Interviewer: The target is a plasmid stabilization system protein from an unclassified Pelotomaculum, possibly just one domain of it.

Target sequence: MGQKKYEVIISDAALNMLDSHIDFLARVNVNAARRTMDEILDNIESLQFNPERFPSYENRFLTDSHYRKMLSAKRYFIIYEISGNNVFVDYIVDCRQDYDWLIIS

Starting nanobody, numbered sequentially: QVQLQESGGGLVQPGGSLRLSCAASGFSEIGDLPRWYRQAPGEEREFVAFIITKIGLTNYADSVKGRFTISRDNGKNTLYLQMNSLKPEDTAVYFCVAYDDDLERSWGQGTQVTVSS

Modelled complex:
Amino acid sequence: MGQKKYEVIISDAALNMLDSHIDFLARVNVNAARRTMDEILDNIESLQFNPERFPSYENRFLTDSHYRKMLSAKRYFIIYEISGNNVFVDYIVDCRQDYDWLIIS
Amino acid sequence: QVQLQESGGGLVQPGGSLRLSCAASGFSEIGDLPRWYRQAPGEEREFVAFIITKIGLTNYADSVKGRFTISRDNGKNTLYLQMNSLKPEDTAVYFCVAYDDDLERSWGQGTQVTVSS
């Protein structure tokens, strides 16, 4: 009761990354791609409440960043930041890629 | 086959309003992550707005925030874009985009919006 509700904002970059992940998965297995999309979107929605519950994202190139990461669908990190009443979802990356490098680009 | 058809475009004065519709056929409902993009002559397509169908969460490009509203009607399988306080820079062909049941992105053919005095 009385939980602070954040406005969740998904960046264009994160949306494009999600599209790319879904495009790749759907070529292999449409049902798995749909489950992955649904789970990622549900997890993004959950950031409306208690977004500080996930740990800081440690990037070997960015030692003072304010990013946080949430594992979603066993394979993806949702990289986000909290600012005031907003949660900005900045990236959605495959946890098996070198996403530290992708994020600094 | 899934088809998206935009309608509601037209010529309008600055400060005016239009409501765009995107009707889907071949979907059981309008697909996931339905979105509006727009393209002015000689320019790249730019993002306008999306809605996360399942949860109703909406996002807007900064240039339209506060003026445009995206929505949907599950009963009619239709995506809407209410455009208020229109400006000449909103002049473009507007496209709707959604994932179909096979998770392929479908694009409509577009509807022209022209804002001019």

Designer: Every structure and every effect on binding described here comes from computation, not from an experiment.

Interviewer: What happens with I55L? The binder's Ile55, in CDR2, rests against the target's Glu45.

Designer: The prediction is essentially unchanged, so the starting design remains the current lead. Leucine meets the same glutamate, which suggests that the branching of the side chain matters little here.

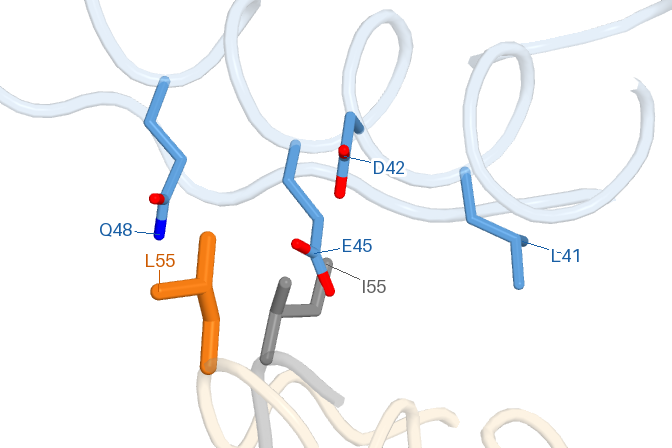
I55L near target Leu41 and Glu45, with the old side chain gray, the new one orange and target residues blue. These views use one predicted model apiece and draw its polar contacts as dashes; the text follows the consensus of the predictions, so the two can differ.

Interviewer: How about L33I, K54R and D101E together? Leu33 in CDR1 lies against target Leu15 and Leu41, Lys54 in CDR2 only grazes target Asp38 and Asp42, and Asp101 in CDR3 hydrogen-bonds through its backbone to target Arg34.

Designer: This variant comes out ahead in the prediction and becomes the current lead. Arg54 forms salt bridges with both aspartates and a hydrogen bond to the backbone of Asp38. Ile33 keeps only the Leu15 contact, while Glu101 preserves the backbone bond. Arginine's broad charged tip suits neighboring acids and is a plausible source of the gain, though the edits aren't separated.

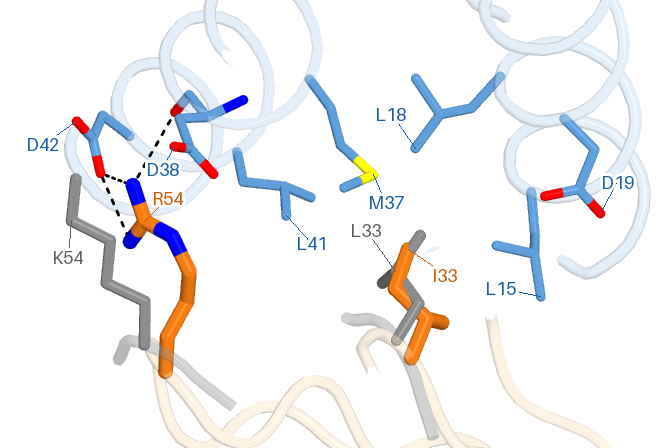
L33I and K54R with target Leu15, Asp38, Leu41 and Asp42.

Interviewer: And I52V with L57F? In CDR2, Ile52 touches target Leu41, and Leu57 touches Val8 on a target strand.

Designer: There is no real predicted change, and neither edit is kept. Val52 still reaches Leu41, and Phe57 extends beyond Val8 to target Ile44, Glu45 and Gln48. Covering more surface brings no net benefit in this pairing.

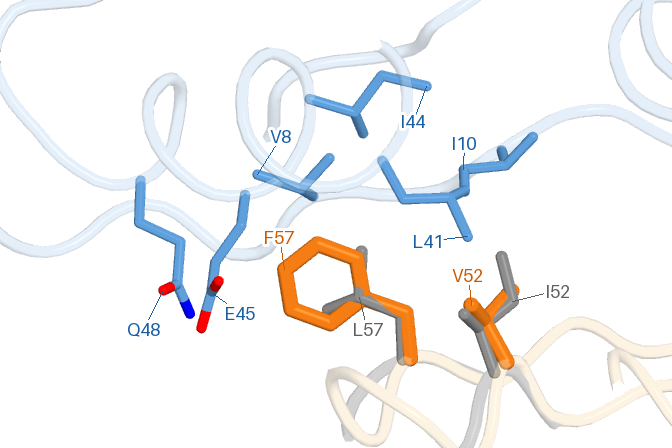
L57F and I52V with target Val8, Leu41, Ile44, Glu45 and Gln48.

Interviewer: What about N59F and L103K? Asn59 in CDR2 hydrogen-bonds to the backbone of target Ile10, and Leu103 in CDR3 nestles among target Ile22, Val30, Ala33 and Arg34.

Designer: The predicted loss is large, and both are dropped. The complex can't be modelled reliably, so I can only infer why. Phenylalanine has no polar group to replace asparagine's bond, and lysine brings a positive charge to a mostly nonpolar patch beside an arginine. Either could be costly.

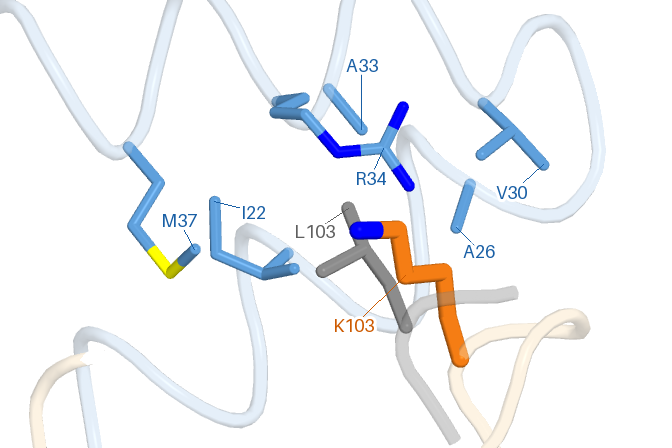
L103K laid onto the earlier design's pose, near target Ile22, Val30, Ala33 and Arg34.

Interviewer: Take F50L with L57I. Phe50 in CDR2 contacts target Ile10 and Leu15, and Leu57 sits against target Val8.

Designer: That gives a predicted gain, and both edits enter the current lead. Leu50 only brushes Leu15, and Ile57 stays on Val8. Elsewhere, the binder's framework residue Phe47 trades target Asp12 for Leu15, and Asn59 picks up target Ile9. A smaller residue at 50 may let its neighbors settle, but the contacts don't clearly explain the result.

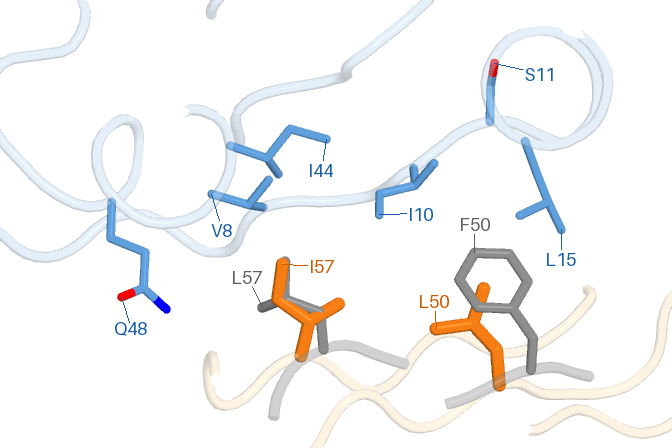
L57I and F50L with target Val8, Ile10 and Leu15.

Interviewer: Suppose we combine D32H, L50G and I52V. Asp32 in CDR1 forms a salt bridge with target Arg34 and touches Met37. Leu50 brushes target Leu15, and Ile52 meets target Leu41.

Designer: The combination falls behind in the prediction and is set aside. His32 keeps Met37 but lacks the salt bridge, Gly50 makes no lasting contact, and Val52 stays on Leu41. The binder's Arg35 and Phe47 also let go of Leu15. Removing the side chain at 50 may loosen that region, although the edits share the blame.

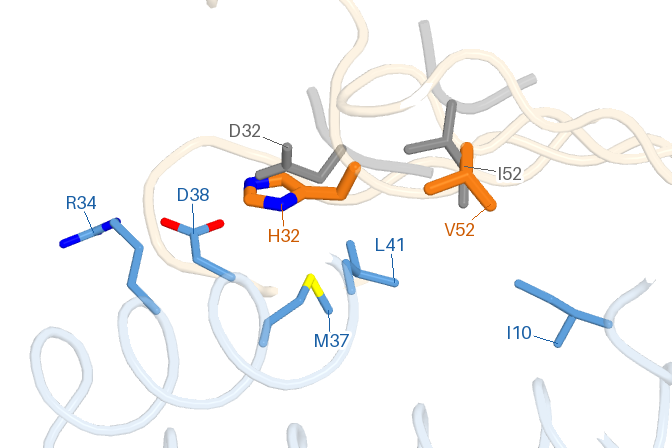
D32H and I52V with target Arg34, Met37 and Leu41.

Interviewer: What do Y99W and E101I do in CDR3? Tyr99 hydrogen-bonds to target Asp19 and lies against Ile22 and Met37. In the current lead, Glu101 only skims target Val30 and Arg34.

Designer: They come out level in the prediction and aren't adopted. Trp99 loses the hydrogen bond but covers Asp19, Ile22, Asp23 and Met37, while Ile101 hardly reaches Arg34. Either the wider ring compensates, or that bond contributes little.

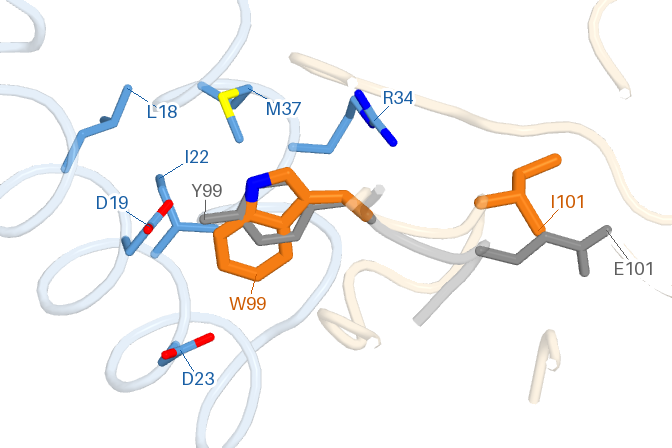
Y99W and E101I with target Asp19, Ile22, Asp23, Arg34 and Met37.

Interviewer: And I57F alone, where Ile57 touches target Val8?

Designer: It is a predicted loss, so isoleucine stays. The ring again spreads over target Val8, Ile44, Glu45 and Gln48. Part of that surface is polar, and covering it without offering hydrogen bonds may cancel the benefit of extra contact. The earlier, neutral variant with Phe57 was compared against leucine and had different residues at 50 and 52.

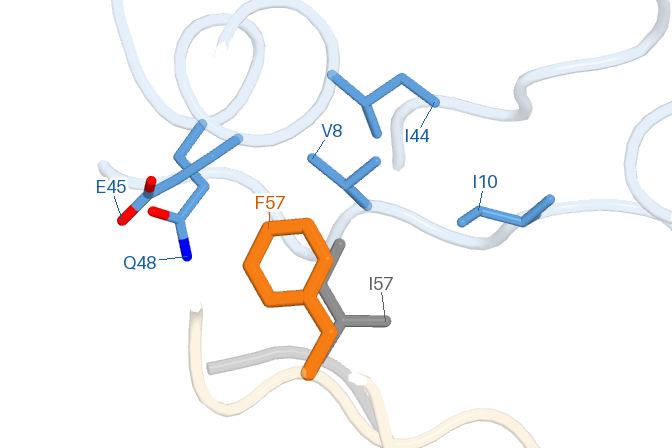
I57F with target Val8, Ile44, Glu45 and Gln48.

Interviewer: How do S28T, I33L and L50F fare? Ser28 in CDR1 has no consistent target contact, Ile33 now rests on target Leu41, and Leu50 brushes target Leu15.

Designer: They come out behind in the prediction, and none is carried forward. Thr28 remains uninvolved, Leu33 keeps Leu41, and Phe50 regains target Ile10 and Leu15, while the binder's Tyr99 loses target Met37. The contacts offer no clear cause. The result does fit a preference for leucine at 50, without isolating it.

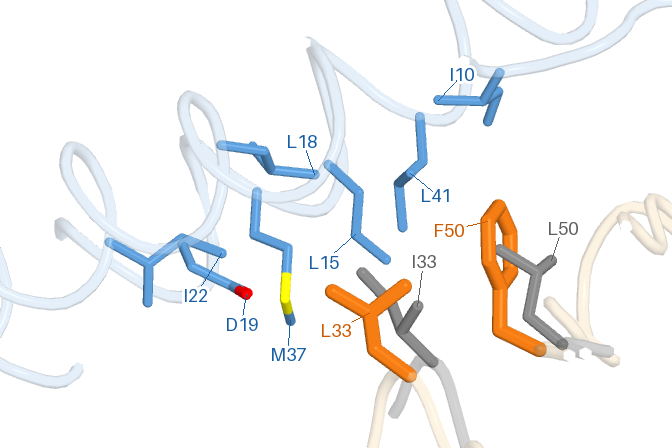
I33L and L50F with target Ile10, Leu15 and Leu41.

Interviewer: What about R105K? Arg105 in CDR3 lies against target Asp19 and forms salt bridges with both Asp19 and Asp23.

Designer: The prediction hardly moves, and the current lead keeps arginine. Lysine retains its contact and salt bridge with Asp19 but gives up Asp23. A positive charge near Asp19 appears to be enough.

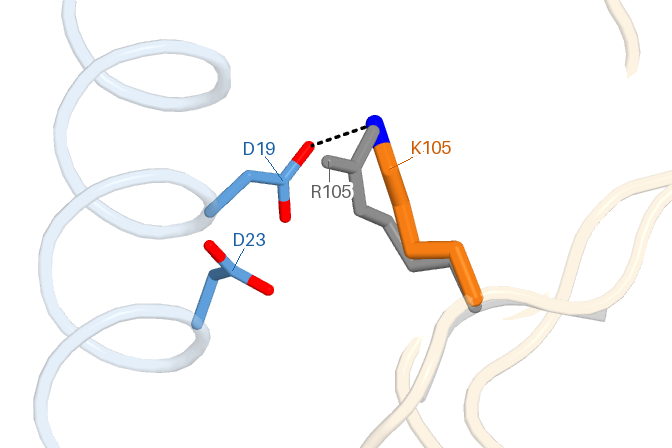
R105K with target Asp19 and Asp23.

Interviewer: Consider R35W with R54N. Arg35 in CDR1 touches target Leu15 and pairs with Asp19. Arg54 pairs with target Asp42 and hydrogen-bonds to the backbone of Asp38.

Designer: This variant lands far behind in the prediction, with no dependable binding geometry, and is discarded. Both edits remove a positive charge facing an acidic surface, and tryptophan adds considerable bulk. Those are likely costs, but I can't divide them between the positions.

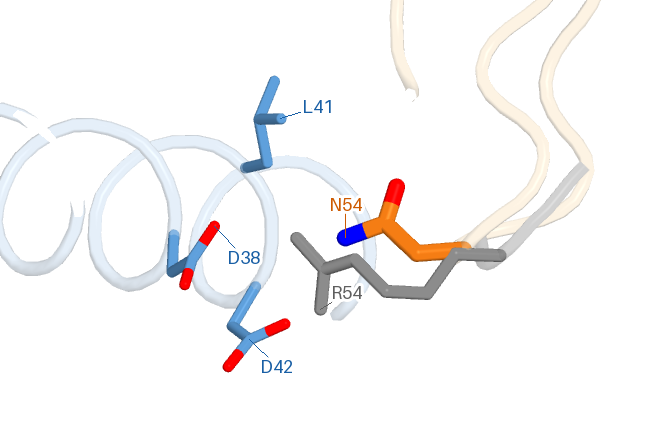
R54N with target Asp38, Leu41 and Asp42.

Interviewer: And Y99R with R105K? Tyr99 bonds to target Asp19 and touches Ile22 and Met37, while Arg105 pairs with target Asp19 and Asp23.

Designer: It is a predicted tie, so the current lead stands. Arg99 forms salt bridges with both aspartates, bonds to the backbone of Asp19 and keeps Ile22, but loses Met37. Lys105 pairs with Asp19. Since the binder's Arg35 already serves that aspartate too, further positive charge may have little to add.

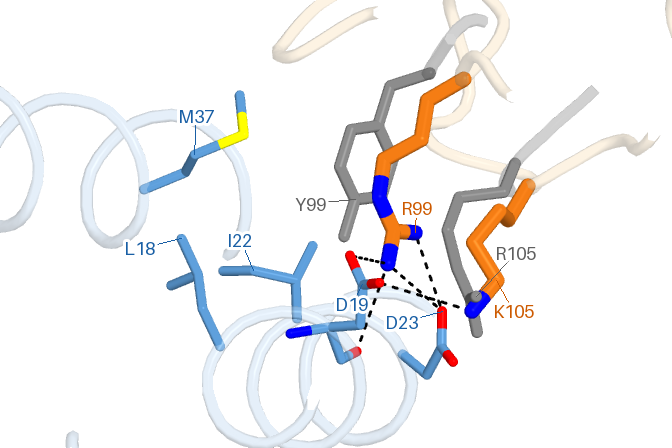
Y99R and R105K with target Asp19, Ile22, Asp23 and Met37.

Interviewer: What follows from R35E, N59F and R105Y? Arg35 touches target Leu15 and pairs with Asp19, Asn59 touches target Ile9 and bonds to the Ile10 backbone, and Arg105 pairs with target Asp19 and Asp23.

Designer: A large predicted loss follows, and nothing is kept. No trustworthy complex emerges. Glu35 would presumably repel Asp19, Tyr105 cannot form salt bridges, and Phe59 cannot make asparagine's hydrogen bond. Any of these could contribute.

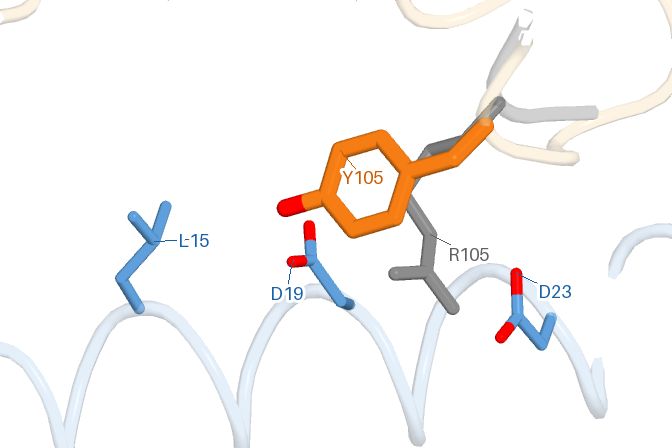
R105Y laid onto the earlier design's pose, near target Leu15, Asp19 and Asp23.

Interviewer: Take I52M, Y99E and R105N. Ile52 meets target Leu41, Tyr99 contacts target Asp19, Ile22 and Met37, and Arg105 pairs with target Asp19 and Asp23.

Designer: The prediction puts this far behind the current lead, which stays. Met52 reaches target Ile10 as well as Leu41, but Glu99 only grazes Met37 and Asn105 scarcely meets Asp19. Removing a positive charge and adding a negative one beside the aspartates is the likeliest problem, though that isn't tested separately.

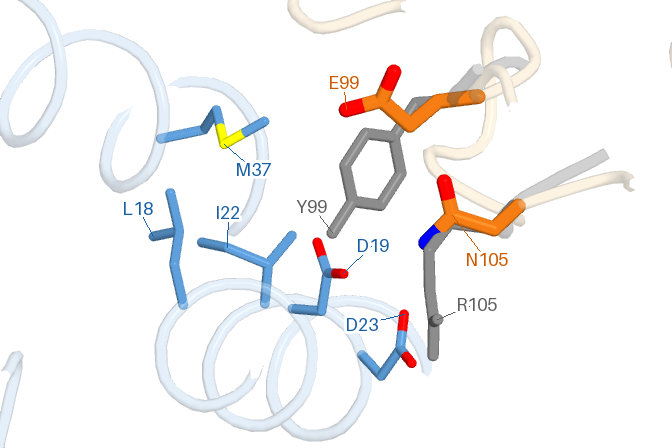
Y99E and R105N with target Asp19, Ile22, Asp23 and Met37.

Interviewer: How about N59Y, L103F and R105Y? Asn59 touches target Ile9 and bonds to the Ile10 backbone. Leu103 now sits among target Ile22, Ala33, Arg34 and Met37, and Arg105 pairs with target Asp19 and Asp23.

Designer: Together they bring a large predicted loss and are left out. Tyr59 keeps Ile9 but loses the backbone bond. Phe103 gains Ala26 and Val30 while leaving Met37, and Tyr105 hydrogen-bonds to Asp19 in place of the salt bridges. The rings find contacts, but these may be poor substitutes for the lost polar pairings.

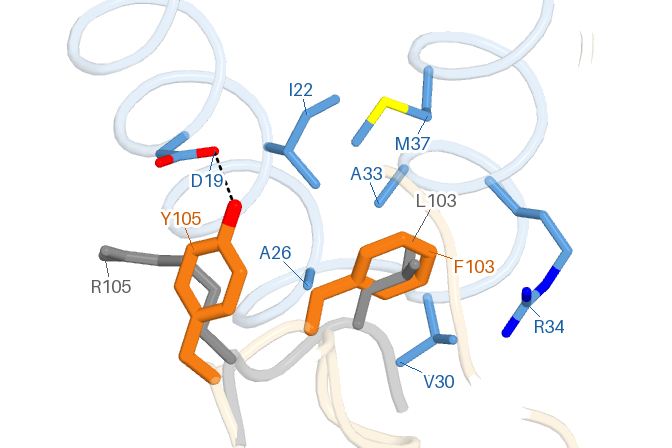
L103F and R105Y with target Asp19, Ile22, Ala26, Val30, Ala33 and Arg34.

Interviewer: And N59Y by itself, replacing the asparagine that touches target Ile9 and bonds to the Ile10 backbone?

Designer: Even alone it falls far behind in the prediction, so Asn59 stays. Tyrosine lies against Ile9 and Ile10, but the hydrogen bond is gone. A short amide probably fits the target strand's backbone in a way a bulky ring cannot. This edit could account for the previous variant's loss, so that result says little about Phe103 or Tyr105. Similar caution applies to the edits that accompanied N59F.

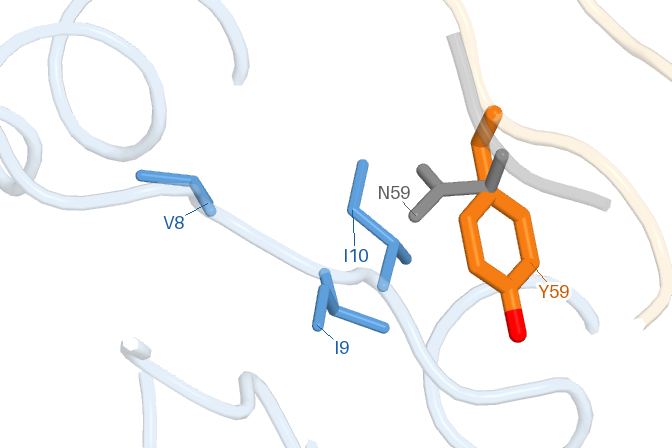
N59Y with target Val8, Ile9 and Ile10.

Interviewer: What happens with D32N, I55V and Y99A? Asp32 pairs with target Arg34 and touches Met37, Ile55 contacts target Leu41 and Glu45, and Tyr99 contacts target Asp19, Ile22 and Met37.

Designer: The predicted result is about even, and the edits aren't retained. Asn32 keeps only Met37, Val55 keeps only Glu45, and Ala99 makes no stable contact. Meanwhile, the binder's Tyr37 gains a hydrogen bond to target Asp12. Neither the salt bridge at 32 nor the ring at 99 seems essential, although such shifts may compensate.

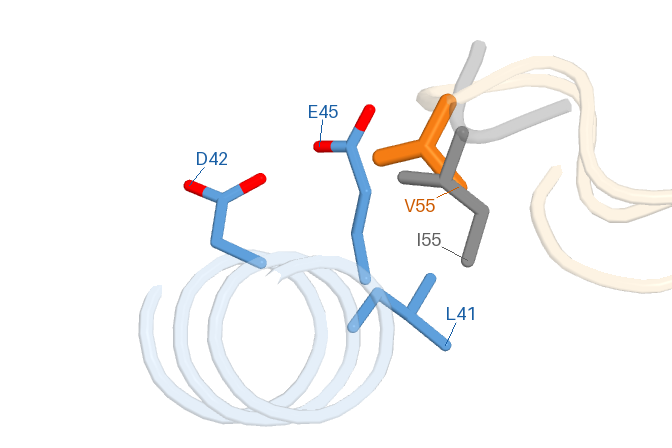
I55V with target Leu41, Asp42 and Glu45.

Interviewer: Consider R35K, R54F and L103E. Arg35 contacts target Leu15 and Asp19, Arg54 binds target Asp42 and the Asp38 backbone, and Leu103 sits among target Ile22, Ala33, Arg34 and Met37.

Designer: The predicted loss is large, so all are dropped, and the binder's placement is too uncertain to read contacts from. Lys35 preserves the charge, but Phe54 cannot pair with an aspartate, and Glu103 puts an acid against mostly nonpolar residues. I suspect those two more, without being able to clear the lysine.

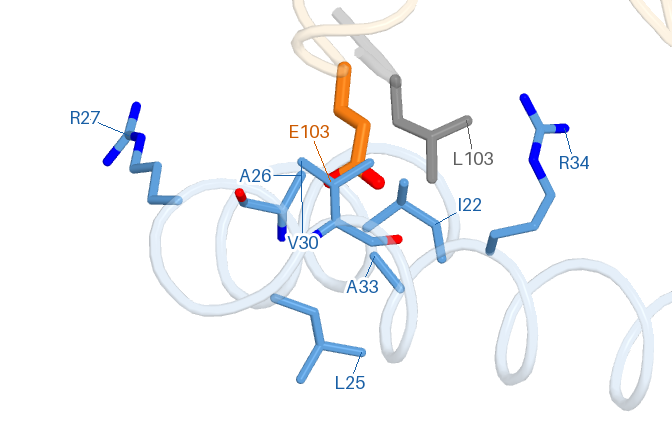
L103E laid onto the earlier design's pose, near target Ile22, Ala26, Val30, Ala33 and Arg34.

Interviewer: What about I57R, where Ile57 touches target Val8?

Designer: It comes out ahead in the prediction and becomes the current lead. Arg57 keeps Val8, lies along target Glu45 and forms salt bridges with Glu7 and Glu45. The binder's Arg54 also gains a salt bridge with target Asp38. Arginine's hydrocarbon stem probably preserves the nonpolar contact while its tip satisfies acids that leucine, isoleucine and phenylalanine cannot.

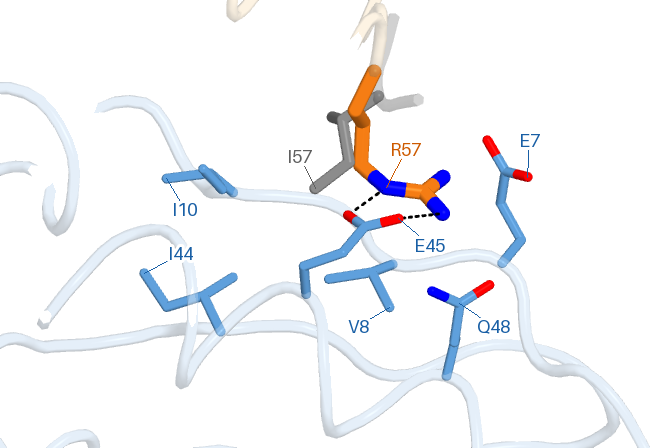
I57R with target Glu7, Val8 and Glu45.

Interviewer: Which design is best overall?

Designer: That one, carrying L33I, F50L, K54R, L57R and D101E relative to the start. It comes out far ahead of the starting nanobody in the prediction, with a confidently modelled interface.

Final sequence: QVQLQESGGGLVQPGGSLRLSCAASGFSEIGDIPRWYRQAPGEEREFVALIITRIGRTNYADSVKGRFTISRDNGKNTLYLQMNSLKPEDTAVYFCVAYDEDLERSWGQGTQVTVSS

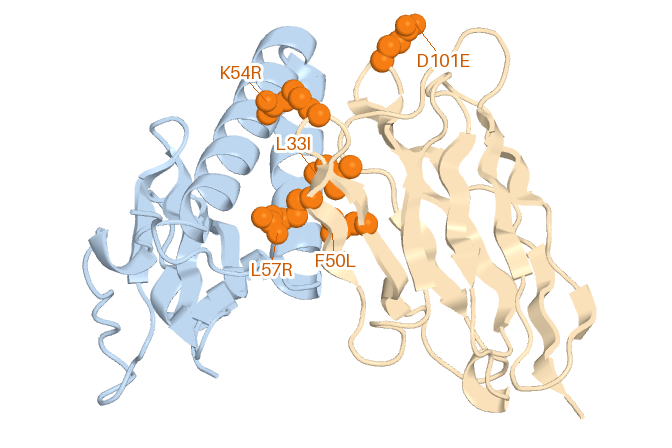
The whole final complex, with the target pale blue, the binder pale orange and side chains that differ from the start as orange spheres.

Interviewer: So what does this target want from a binder?

Designer: The predictions favor positive charges facing its acidic residues, around a nonpolar center. Binder Arg57 pairs with target Glu7 and Glu45, and is the one gain traced to a single edit. Arg54 serves target Asp38 and Asp42, Arg35 serves Asp19, and either arginine or lysine works at 105 on the same acidic patch. The support for Arg35 and Arg54 comes only from combined edits.

They also favor asparagine at binder position 59, bonded to the target strand's backbone. Moderately sized aliphatic residues appear to suit the center: Ile33, Ile52 and Ile55 around target Leu41, Leu50 near target Leu15, and Leu103 in the patch around target Ile22 and Ala33. Binder positions 32, 55, 99 and 101 seem more forgiving.

The clearest things to avoid are aromatic rings at 59 and phenylalanine in place of isoleucine at 57. Less certainly, the predictions disfavor acids facing target Asp19, charges at binder position 103, glycine or phenylalanine at 50, and removing the positive charges opposite the target's aspartates.